Target: ACT domain-containing protein from Tumebacillus, MTHALFICCSNPVQILGPVAMSLTQEGLSMDAMTISQREELAELHLSVTGDEDAVERFRKQLQDVRGVQLATNLSTDEQGWFISSQINEVYA

Starting binder, the first baseline: GKLEIEIYPDSIKFKLIIEDEEEEEEEEEELLLDALFLLTVYDLSKEAMKKLDNNVSILDITMVKDGGKRTAYVTLIKKKEKKNN

Predicted structure:
Amino acid sequence: MTHALFICCSNPVQILGPVAMSLTQEGLSMDAMTISQREELAELHLSVTGDEDAVERFRKQLQDVRGVQLATNLSTDEQGWFISSQINEVYA
Amino acid sequence: GKLEIEIYPDSIKFKLIIEDEEEEEEEEEELLLDALFLLTVYDLSKEAMKKLDNNVSILDITMVKDGGKRTAYVTLIKKKEKKNN
Repeated sequence: MTHALFICCSNPVQILGPVAMSLTQEGLSMDAMTISQREELAELHLSVTGDEDAVERFRKQLQDVRGVQLATNLSTDEQGWFISSQINEVYA
Repeated sequence: GKLEIEIYPDSIKFKLIIEDEEEEEEEEEELLLDALFLLTVYDLSKEAMKKLDNNVSILDITMVKDGGKRTAYVTLIKKKEKKNN
């Protein structure tokens, strides 16, 4: 099952390693990733395939990574869209 | 791999394609290769930004995987000149 994850961070280079490690530990595969960097903030959109419980553990692991400000699952969180909109308002 | 570059007045876009001709690998190795590919694309994007004297407001990188092929789409949006005297 494919999940859409949204990660807000300060430096995407520092996050790619932890993302790969956490995906590997949870047995997840990644189909796509988008990195959008503007000034001091980066947004990562991940398309991840795997078990729902494993995806939630992955999300929680990323939330604990230094430099990650937010990790949310847009596929299961009705407020995920709202959270993304708030980040845009604050950053602008 | 293949590299395609398009240069526009306000942006630079490039597309990098790498096909995996090796036999299927374990999923663990695939994720490591994904991270290495993205780091490589990110480094190339930083080099392109240096050629623009870091005059870039937005950097977008998208990686898509399809049947053993990794494609990265990169867009660099140039900063707009704000004063027109």

All structures and outcomes below were computed, not measured, and any binding they suggest would have to be confirmed by experiment.

## Candidate 1: Leu38 to Glu

Leu38 sat on the binder's first helix, where its side chain lay against the target's Leu16 and Met33. The mutation replaced this greasy residue with a negatively charged one.

The candidate scored far below the baseline in the prediction, so the starting design was kept. Glu38 had no reliable placement at the interface. The likely reason is that a charged group is poorly suited to a pocket lined by hydrophobic side chains.

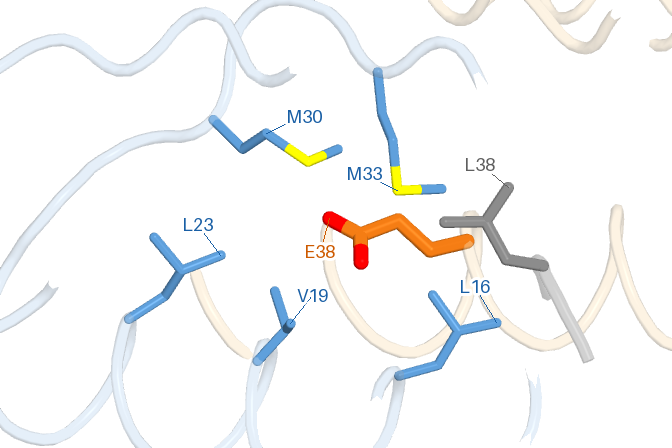
Close-up of Leu38 to Glu, with the old side chain in gray, the new one in orange and the target's Leu16, Val19, Leu23, Met30 and Met33 in blue. These views use one predicted model apiece and draw its polar contacts as dashes; the text goes by what most predictions agree on, which may be fewer bonds.

## Candidate 2: Ser57 to Glu

Ser57, at the start of the binder's third strand, made only light contact with the target's Gln37, Arg38 and Glu39. The mutation put a longer, negatively charged side chain there.

The calculation neither favored nor disfavored the change, and the baseline stayed in place. Glu57 settled on no target residue. Elsewhere, the binder's Tyr42 gave up its hydrogen bond to the target's Gln37 and its contact with Pro12 but touched Ile35, while the binder's Ile58 moved off Arg38. The position was probably too far out on the edge for its side chain to matter much.

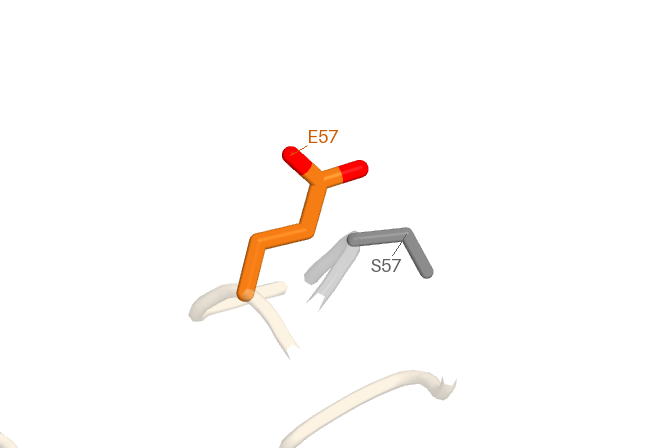
Close-up of Ser57 to Glu, with the old binder laid onto the new pose and no target residue near enough to be drawn.

## Candidate 3: Asp34 to Trp

Asp34 lay on the binder's first helix, against the target's Met30. The mutation exchanged a small acidic side chain for a large aromatic one.

This candidate came out behind the baseline in the prediction and was not carried forward. Trp34 still touched Met30 and also formed a hydrogen bond to that residue's backbone. Around it, the binder's Asp60 gained a salt bridge with the target's Arg38, but Thr62 lost its hydrogen bond to Thr34, and Lys65 lost its bond to the backbone of Met30. The bulk of tryptophan may have disturbed those neighboring contacts.

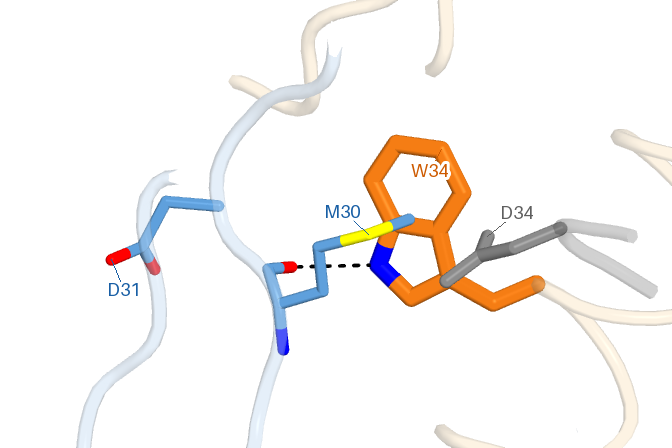
Close-up of Asp34 to Trp, with the target's Met30 and Asp31 drawn.

## Candidate 4: Leu39 to Asn

Leu39, also on the first helix, rested on the target's Val13 and Leu16. The mutation kept a side chain of similar size but made it polar.

Candidate and baseline were level in the prediction, and the baseline was retained. Asn39 kept only slight contact with Val13 and Leu16. Polar asparagine would be expected to suit these two hydrophobic residues less well, so the contacts do not explain why the change cost nothing.

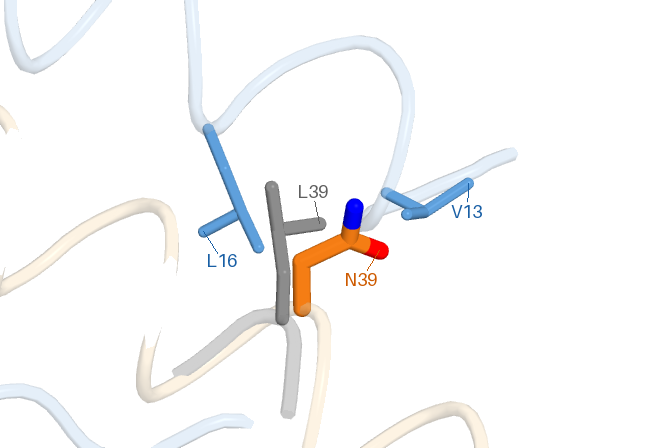
Close-up of Leu39 to Asn, with the target's Val13 and Leu16 drawn.

## Candidate 5: Met63 to Arg

Met63 sat in the middle of the binder's third strand, which ran alongside a strand of the target. Its backbone formed a hydrogen bond with the backbone of the target's Met33. The mutation introduced a long, positively charged side chain.

The change was strongly disfavored by the calculation, and the baseline was unchanged. No dependable position was found for Arg63. A long charged side chain was probably too large and too polar for this spot beside Met33.

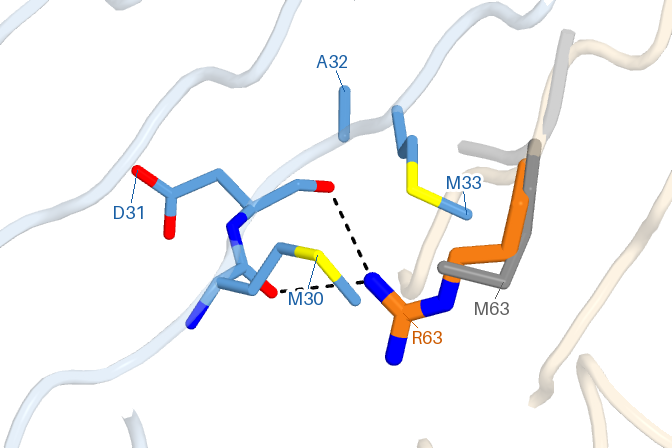
Close-up of Met63 to Arg, with the target's Met30, Asp31, Ala32 and Met33 drawn.

## Candidate 6: Met63 to Ala

The same strand position was tested with a much smaller residue. In the baseline, Met63 was still held by its backbone hydrogen bond with the target's Met33.

The candidate scored above the baseline in the prediction and replaced it, so Ala63 was carried forward. The backbone bond remained, and the alanine side chain now touched Met33. The whole pose shifted: the binder's Leu31 moved from the target's Leu23 and Thr24 to Gly27 and Ser29, and Asp34 exchanged its contact with the Met30 side chain for a hydrogen bond to that residue's backbone. A small side chain may have let the two proteins settle together more comfortably.

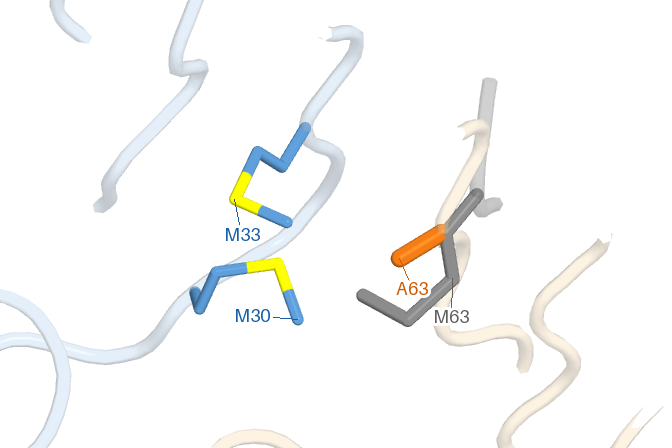
Close-up of Met63 to Ala, with the target's Met30 and Met33 drawn.

## Candidate 7: Leu32 to Ile

Leu32 was on the first helix but had no lasting contact with the target. The mutation swapped it for a hydrophobic residue of the same size and a different shape.

The prediction put the candidate on a par with the baseline, which was kept. Ile32 made no steady contact either. With neither side chain engaged, a neutral result was unsurprising.

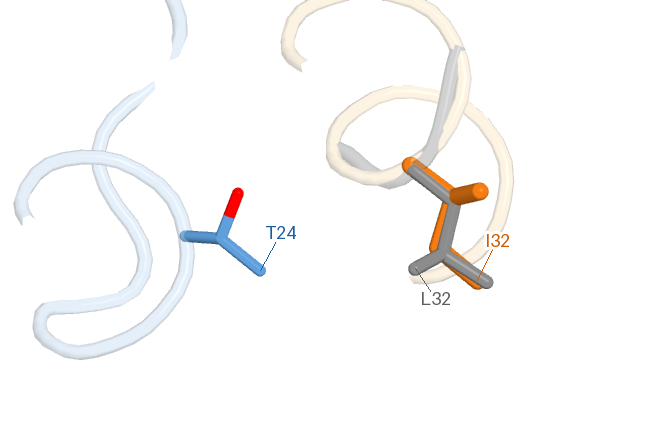
Close-up of Leu32 to Ile, with the target's Thr24 drawn.

## Candidate 8: Ser57 to Asp

In the current baseline, Ser57 formed a backbone-to-backbone hydrogen bond with the target's Glu39. The mutation placed a short acidic side chain at this strand position.

The calculation showed no clear preference, and serine stayed. Asp57 kept the backbone bond, and its side chain added a hydrogen bond to the backbone of Glu39. It also brought a negative charge close to the negative side chain of Glu39, and that repulsion may have offset the extra bond.

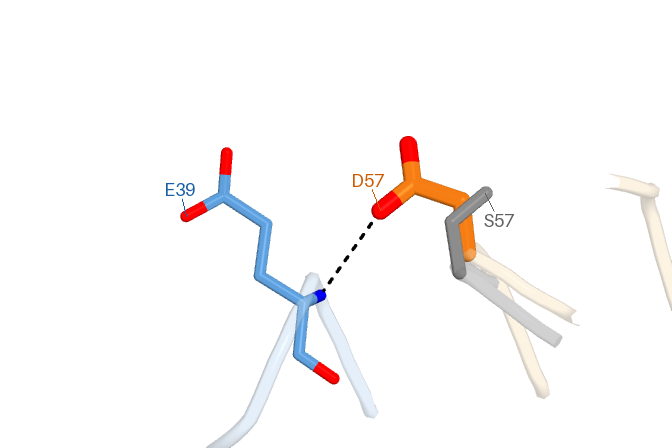
Close-up of Ser57 to Asp, with the target's Glu39 drawn.

## Candidate 9: Glu27 to Lys and Ile58 to Gln

Two mutations were made together. Glu27, near the start of the first helix, came only lightly into contact with the target's Gly27. Ile58, on the third strand, rested on the target's Arg38.

The pair was favored by the calculation, and both Lys27 and Gln58 joined the baseline. Lys27 now touched the target's Gly27 and formed a hydrogen bond to its backbone, while Gln58 stayed against Arg38. The binder's Glu30 also gained a hydrogen bond to the target's Ser29, although Thr62 lost its contact with Thr34. The new bond from lysine may have helped, but the two mutations were not tested apart.

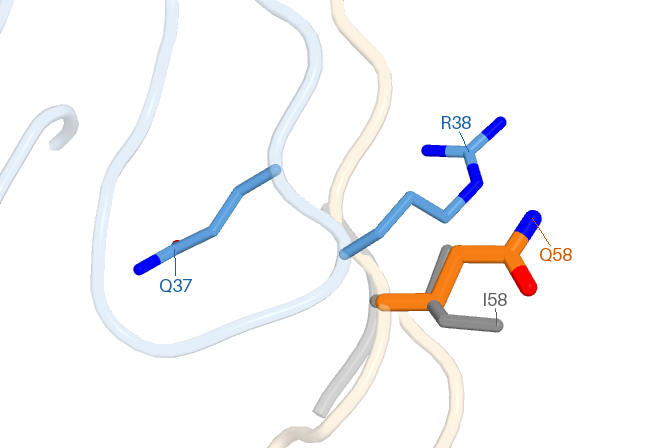
Close-up of Ile58 to Gln, with the target's Gln37 and Arg38 drawn.

## Candidate 10: Phe37 to Tyr

Phe37, on the first helix, lay against the target's Met30. The mutation kept the aromatic ring and added a hydroxyl group.

The candidate came out behind in the prediction, and phenylalanine was retained. Tyr37 still touched Met30, but the binder's Asp34 lost its hydrogen bond to the Met30 backbone. The added polar group was probably a poor match for the hydrophobic surroundings of Met30.

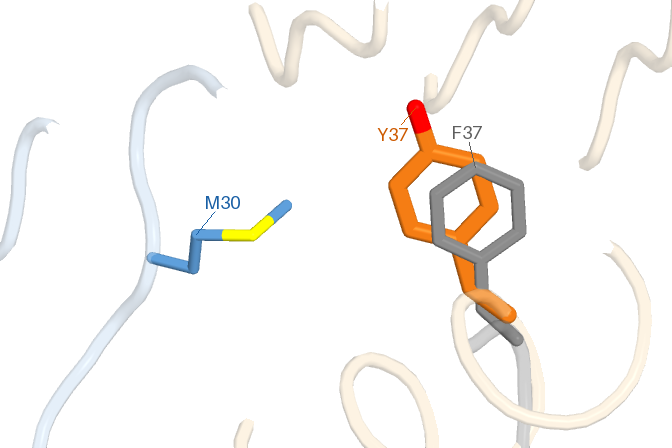
Close-up of Phe37 to Tyr, with the target's Met30 drawn.

## Candidate 11: Leu38 to Lys

Leu38 now reached the target's Ala20, Met30 and Met33. This mutation tried a positive charge where candidate 1 had tried a negative one.

The candidate scored far below the baseline, which was left as it was. Lys38 could not be placed with any confidence. Since both charges did badly here, the likely problem was charge itself in a hydrophobic pocket, not its sign.

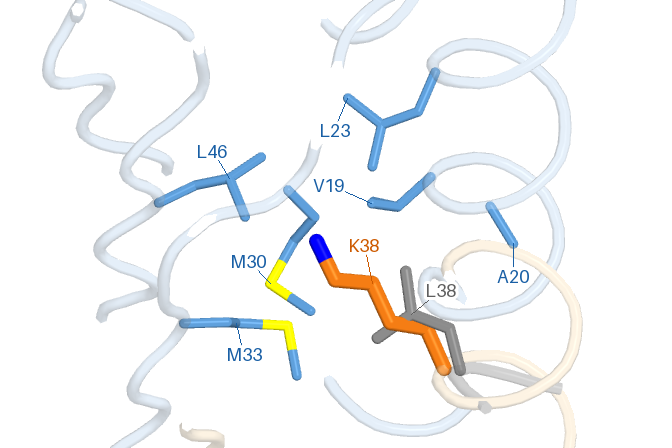
Close-up of Leu38 to Lys, with the variant laid onto the earlier design's pose and the target's Val19, Ala20, Leu23, Met30, Met33 and Leu46 drawn.

## Candidate 12: Leu31 to Phe

Leu31, on the first helix, sat against the target's Gly27 and Leu28. The mutation enlarged it to an aromatic ring.

The larger side chain was disfavored by the calculation, and leucine stayed. Phe31 kept touching Gly27 but left Leu28 for Thr24. The binder's Ala35 gained contact with the target's Ala20, while Glu30 lost its hydrogen bond to Ser29. The extra bulk probably fitted less neatly beside the loop.

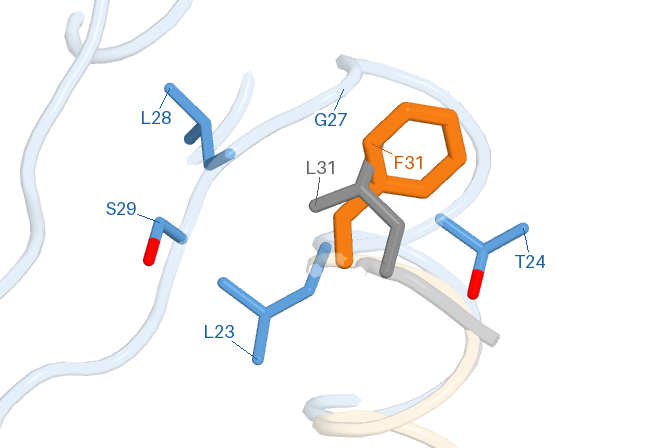
Close-up of Leu31 to Phe, with the target's Leu23, Thr24, Gly27, Leu28 and Ser29 drawn.

## Candidate 13: Val64 to Ala and Lys65 to Glu

Two neighboring residues on the third strand were changed together. Val64 had slight contact with the target's Asp31 and Ala32. The Lys65 side chain formed hydrogen bonds to Ser29 and to the backbone of Met30, while its own backbone bonded with that of Asp31.

The double mutant fell far behind the baseline in the prediction, and neither change was kept. Ala64 touched Ala32. Glu65 kept the backbone bond with Asp31 but lost both side-chain bonds. Reversing the charge beside acidic Asp31 was probably harmful, though the two mutations cannot be separated.

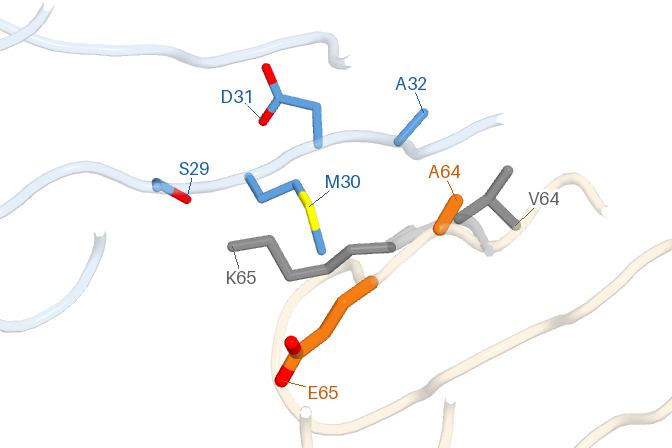
Close-up of Lys65 to Glu and Val64 to Ala, with the target's Ser29, Met30, Asp31 and Ala32 drawn.

## Candidate 14: Tyr42 to Lys

Tyr42, toward the end of the first helix, lay on the target's Val13 and Leu16. The mutation replaced its ring with a long, flexible, positively charged side chain.

The candidate came out ahead in the prediction, and Lys42 became part of the baseline. It still touched Leu16, while the binder's Lys46 took up contact with Val13. Glu30 and Lys65 each lost a hydrogen bond to the target's Ser29, so the contacts alone do not account for the gain. One possibility is that the carbon chain of lysine covered Leu16 while its charge stayed in water.

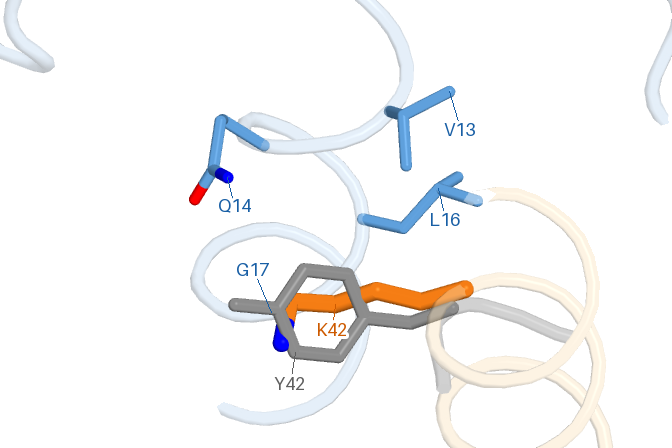
Close-up of Tyr42 to Lys, with the target's Val13, Gln14, Leu16 and Gly17 drawn.

## Candidate 15: Lys42 to Ile

The new Lys42, resting on the target's Leu16, was replaced by a shorter and purely hydrophobic residue.

This candidate scored below the baseline, and lysine was kept. Ile42 also touched Leu16, and Lys65 regained its hydrogen bond to Ser29. However, the binder's Leu39 lost contact with the target's Ala20, and Ser45 with Val13. Touching Leu16 was evidently not enough, and a partly exposed site may favor a charged end.

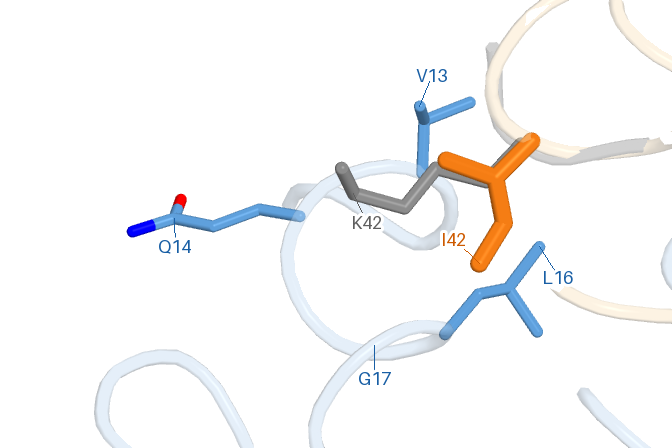
Close-up of Lys42 to Ile, with the target's Val13, Gln14, Leu16 and Gly17 drawn.

## Candidate 16: Lys46 to Met

Lys46, one helical turn beyond position 42, rested on the target's Val13. The mutation removed its charge but kept a long side chain.

The two designs were evenly matched in the prediction, and Lys46 remained. Met46 held the same contact with Val13, and Glu30 and Lys65 each regained a hydrogen bond to Ser29. Similar reach probably allowed either side chain to cover Val13.

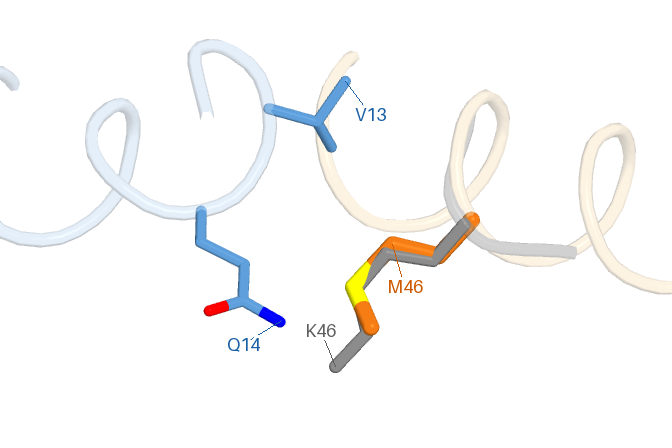
Close-up of Lys46 to Met, with the target's Val13 and Gln14 drawn.

## Candidate 17: Glu30 to Asn and Leu38 to Gly

Again two helix positions changed at once. Glu30 was only lightly in touch with the target's Ser29, whereas Leu38 lay against Ala20 and Met33.

The pair was heavily disfavored by the calculation, and the baseline stood. Neither new residue had a trustworthy placement. Loss of the leucine side chain would leave the hydrophobic pocket unfilled, which is a plausible cause, but the share due to Asn30 is unknown.

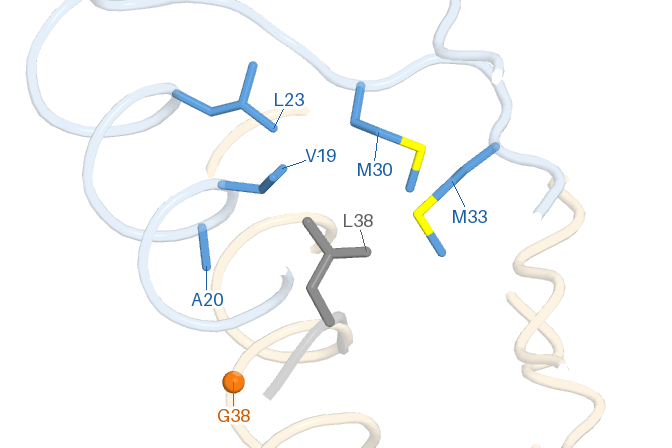
Close-up of Leu38 to Gly, with the variant laid onto the earlier design's pose and the target's Val19, Ala20, Leu23, Met30 and Met33 drawn.

## Candidate 18: Asp34 to Phe

Asp34 now both touched the target's Met30 and formed a hydrogen bond to its backbone. The mutation substituted a bulky aromatic residue that cannot form such a bond with its side chain.

The candidate scored far below the baseline, so aspartate was retained. Phe34 had no dependable pose. Lost hydrogen bonding and added bulk are both likely contributors.

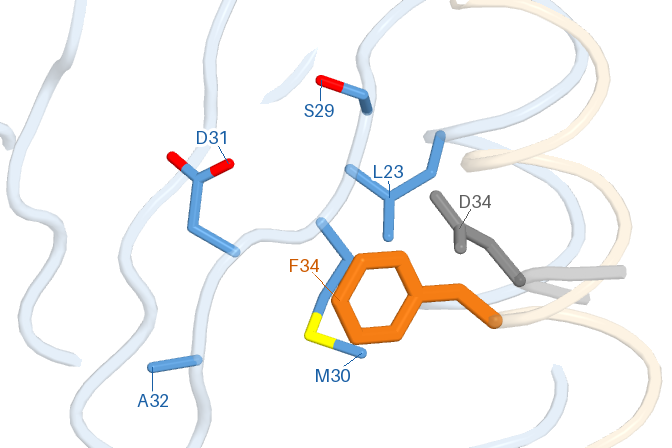
Close-up of Asp34 to Phe, with the variant laid onto the earlier design's pose and the target's Leu23, Ser29, Met30, Asp31 and Ala32 drawn.

## Candidate 19: Ile61 to Val

Ile61, on the third strand, touched the target's Ile35 and paired with it through a backbone hydrogen bond. The mutation trimmed the side chain slightly.

The prediction separated the two designs by no meaningful margin, and isoleucine stayed. Val61 kept both interactions with Ile35, though the binder's Leu31 lost contact with Ser29. The two side chains are probably similar enough to serve equally here.

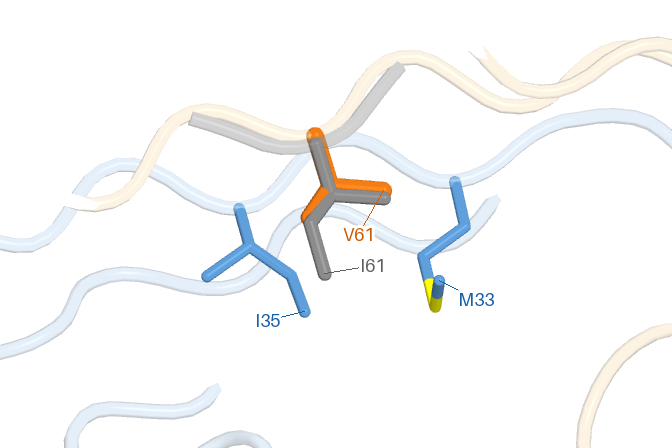
Close-up of Ile61 to Val, with the target's Met33 and Ile35 drawn.

## Final design

The best design overall was the baseline set by candidate 14. It carried Glu27 to Lys, Tyr42 to Lys, Ile58 to Gln and Met63 to Ala, and it scored far above the starting design in the prediction.

Final binder: GKLEIEIYPDSIKFKLIIEDEEEEEEKEEELLLDALFLLTVKDLSKEAMKKLDNNVSQLDITAVKDGGKRTAYVTLIKKKEKKNN

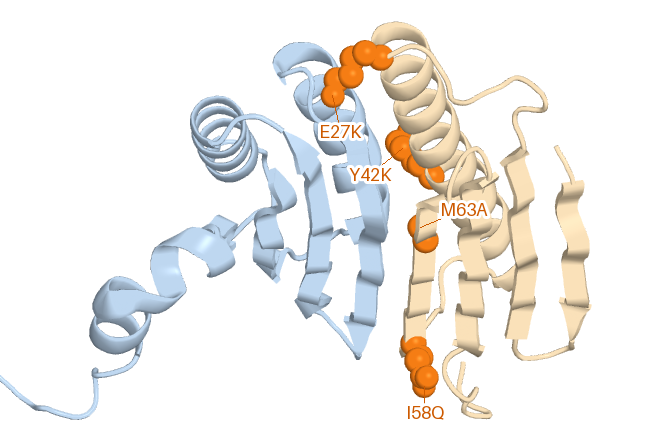
The whole final complex, with the target in pale blue, the binder in pale orange and the side chains that differ from the start shown as orange spheres.

## What this target wants from a binder

The predictions favor a binder that lays a helix over the target's hydrophobic surface and pairs a strand with the target's edge. Position 38 is the clearest anchor on the helix. Leucine suits its contacts with Ala20 and Met33, while either charge was strongly disfavored, as was glycine when combined with Asn30. Nearby, Phe37 was preferred to tyrosine against Met30, and Leu31 to phenylalanine beside the Gly27 loop. Position 34 favors aspartate, which can bond to the backbone of Met30; the large aromatic residues tried there fared worse.

Toward the end of the helix, lysine at 42 was preferred to both tyrosine and isoleucine over Leu16. At 46, lysine and methionine served equally well against Val13.

On the strand, backbone pairing from residues 59, 61, 63 and 65 to the target's Gln37, Ile35, Met33 and Asp31 holds the modelled complex together. Position 63 favors a small alanine and disfavors arginine. Isoleucine and valine were equivalent at 61. Lys65 appears worth keeping near Asp31, although its replacement was tested only alongside Ala64. Lys27 and Gln58 were favored as a pair, so their separate value remains open.

Positions 32 and 57 tolerated the changes tried, as did 39 in the starting design. The main things to avoid are charge in the pocket at 38, bulk at 34 and 63, and an acidic residue at 65, the last with the doubt already noted.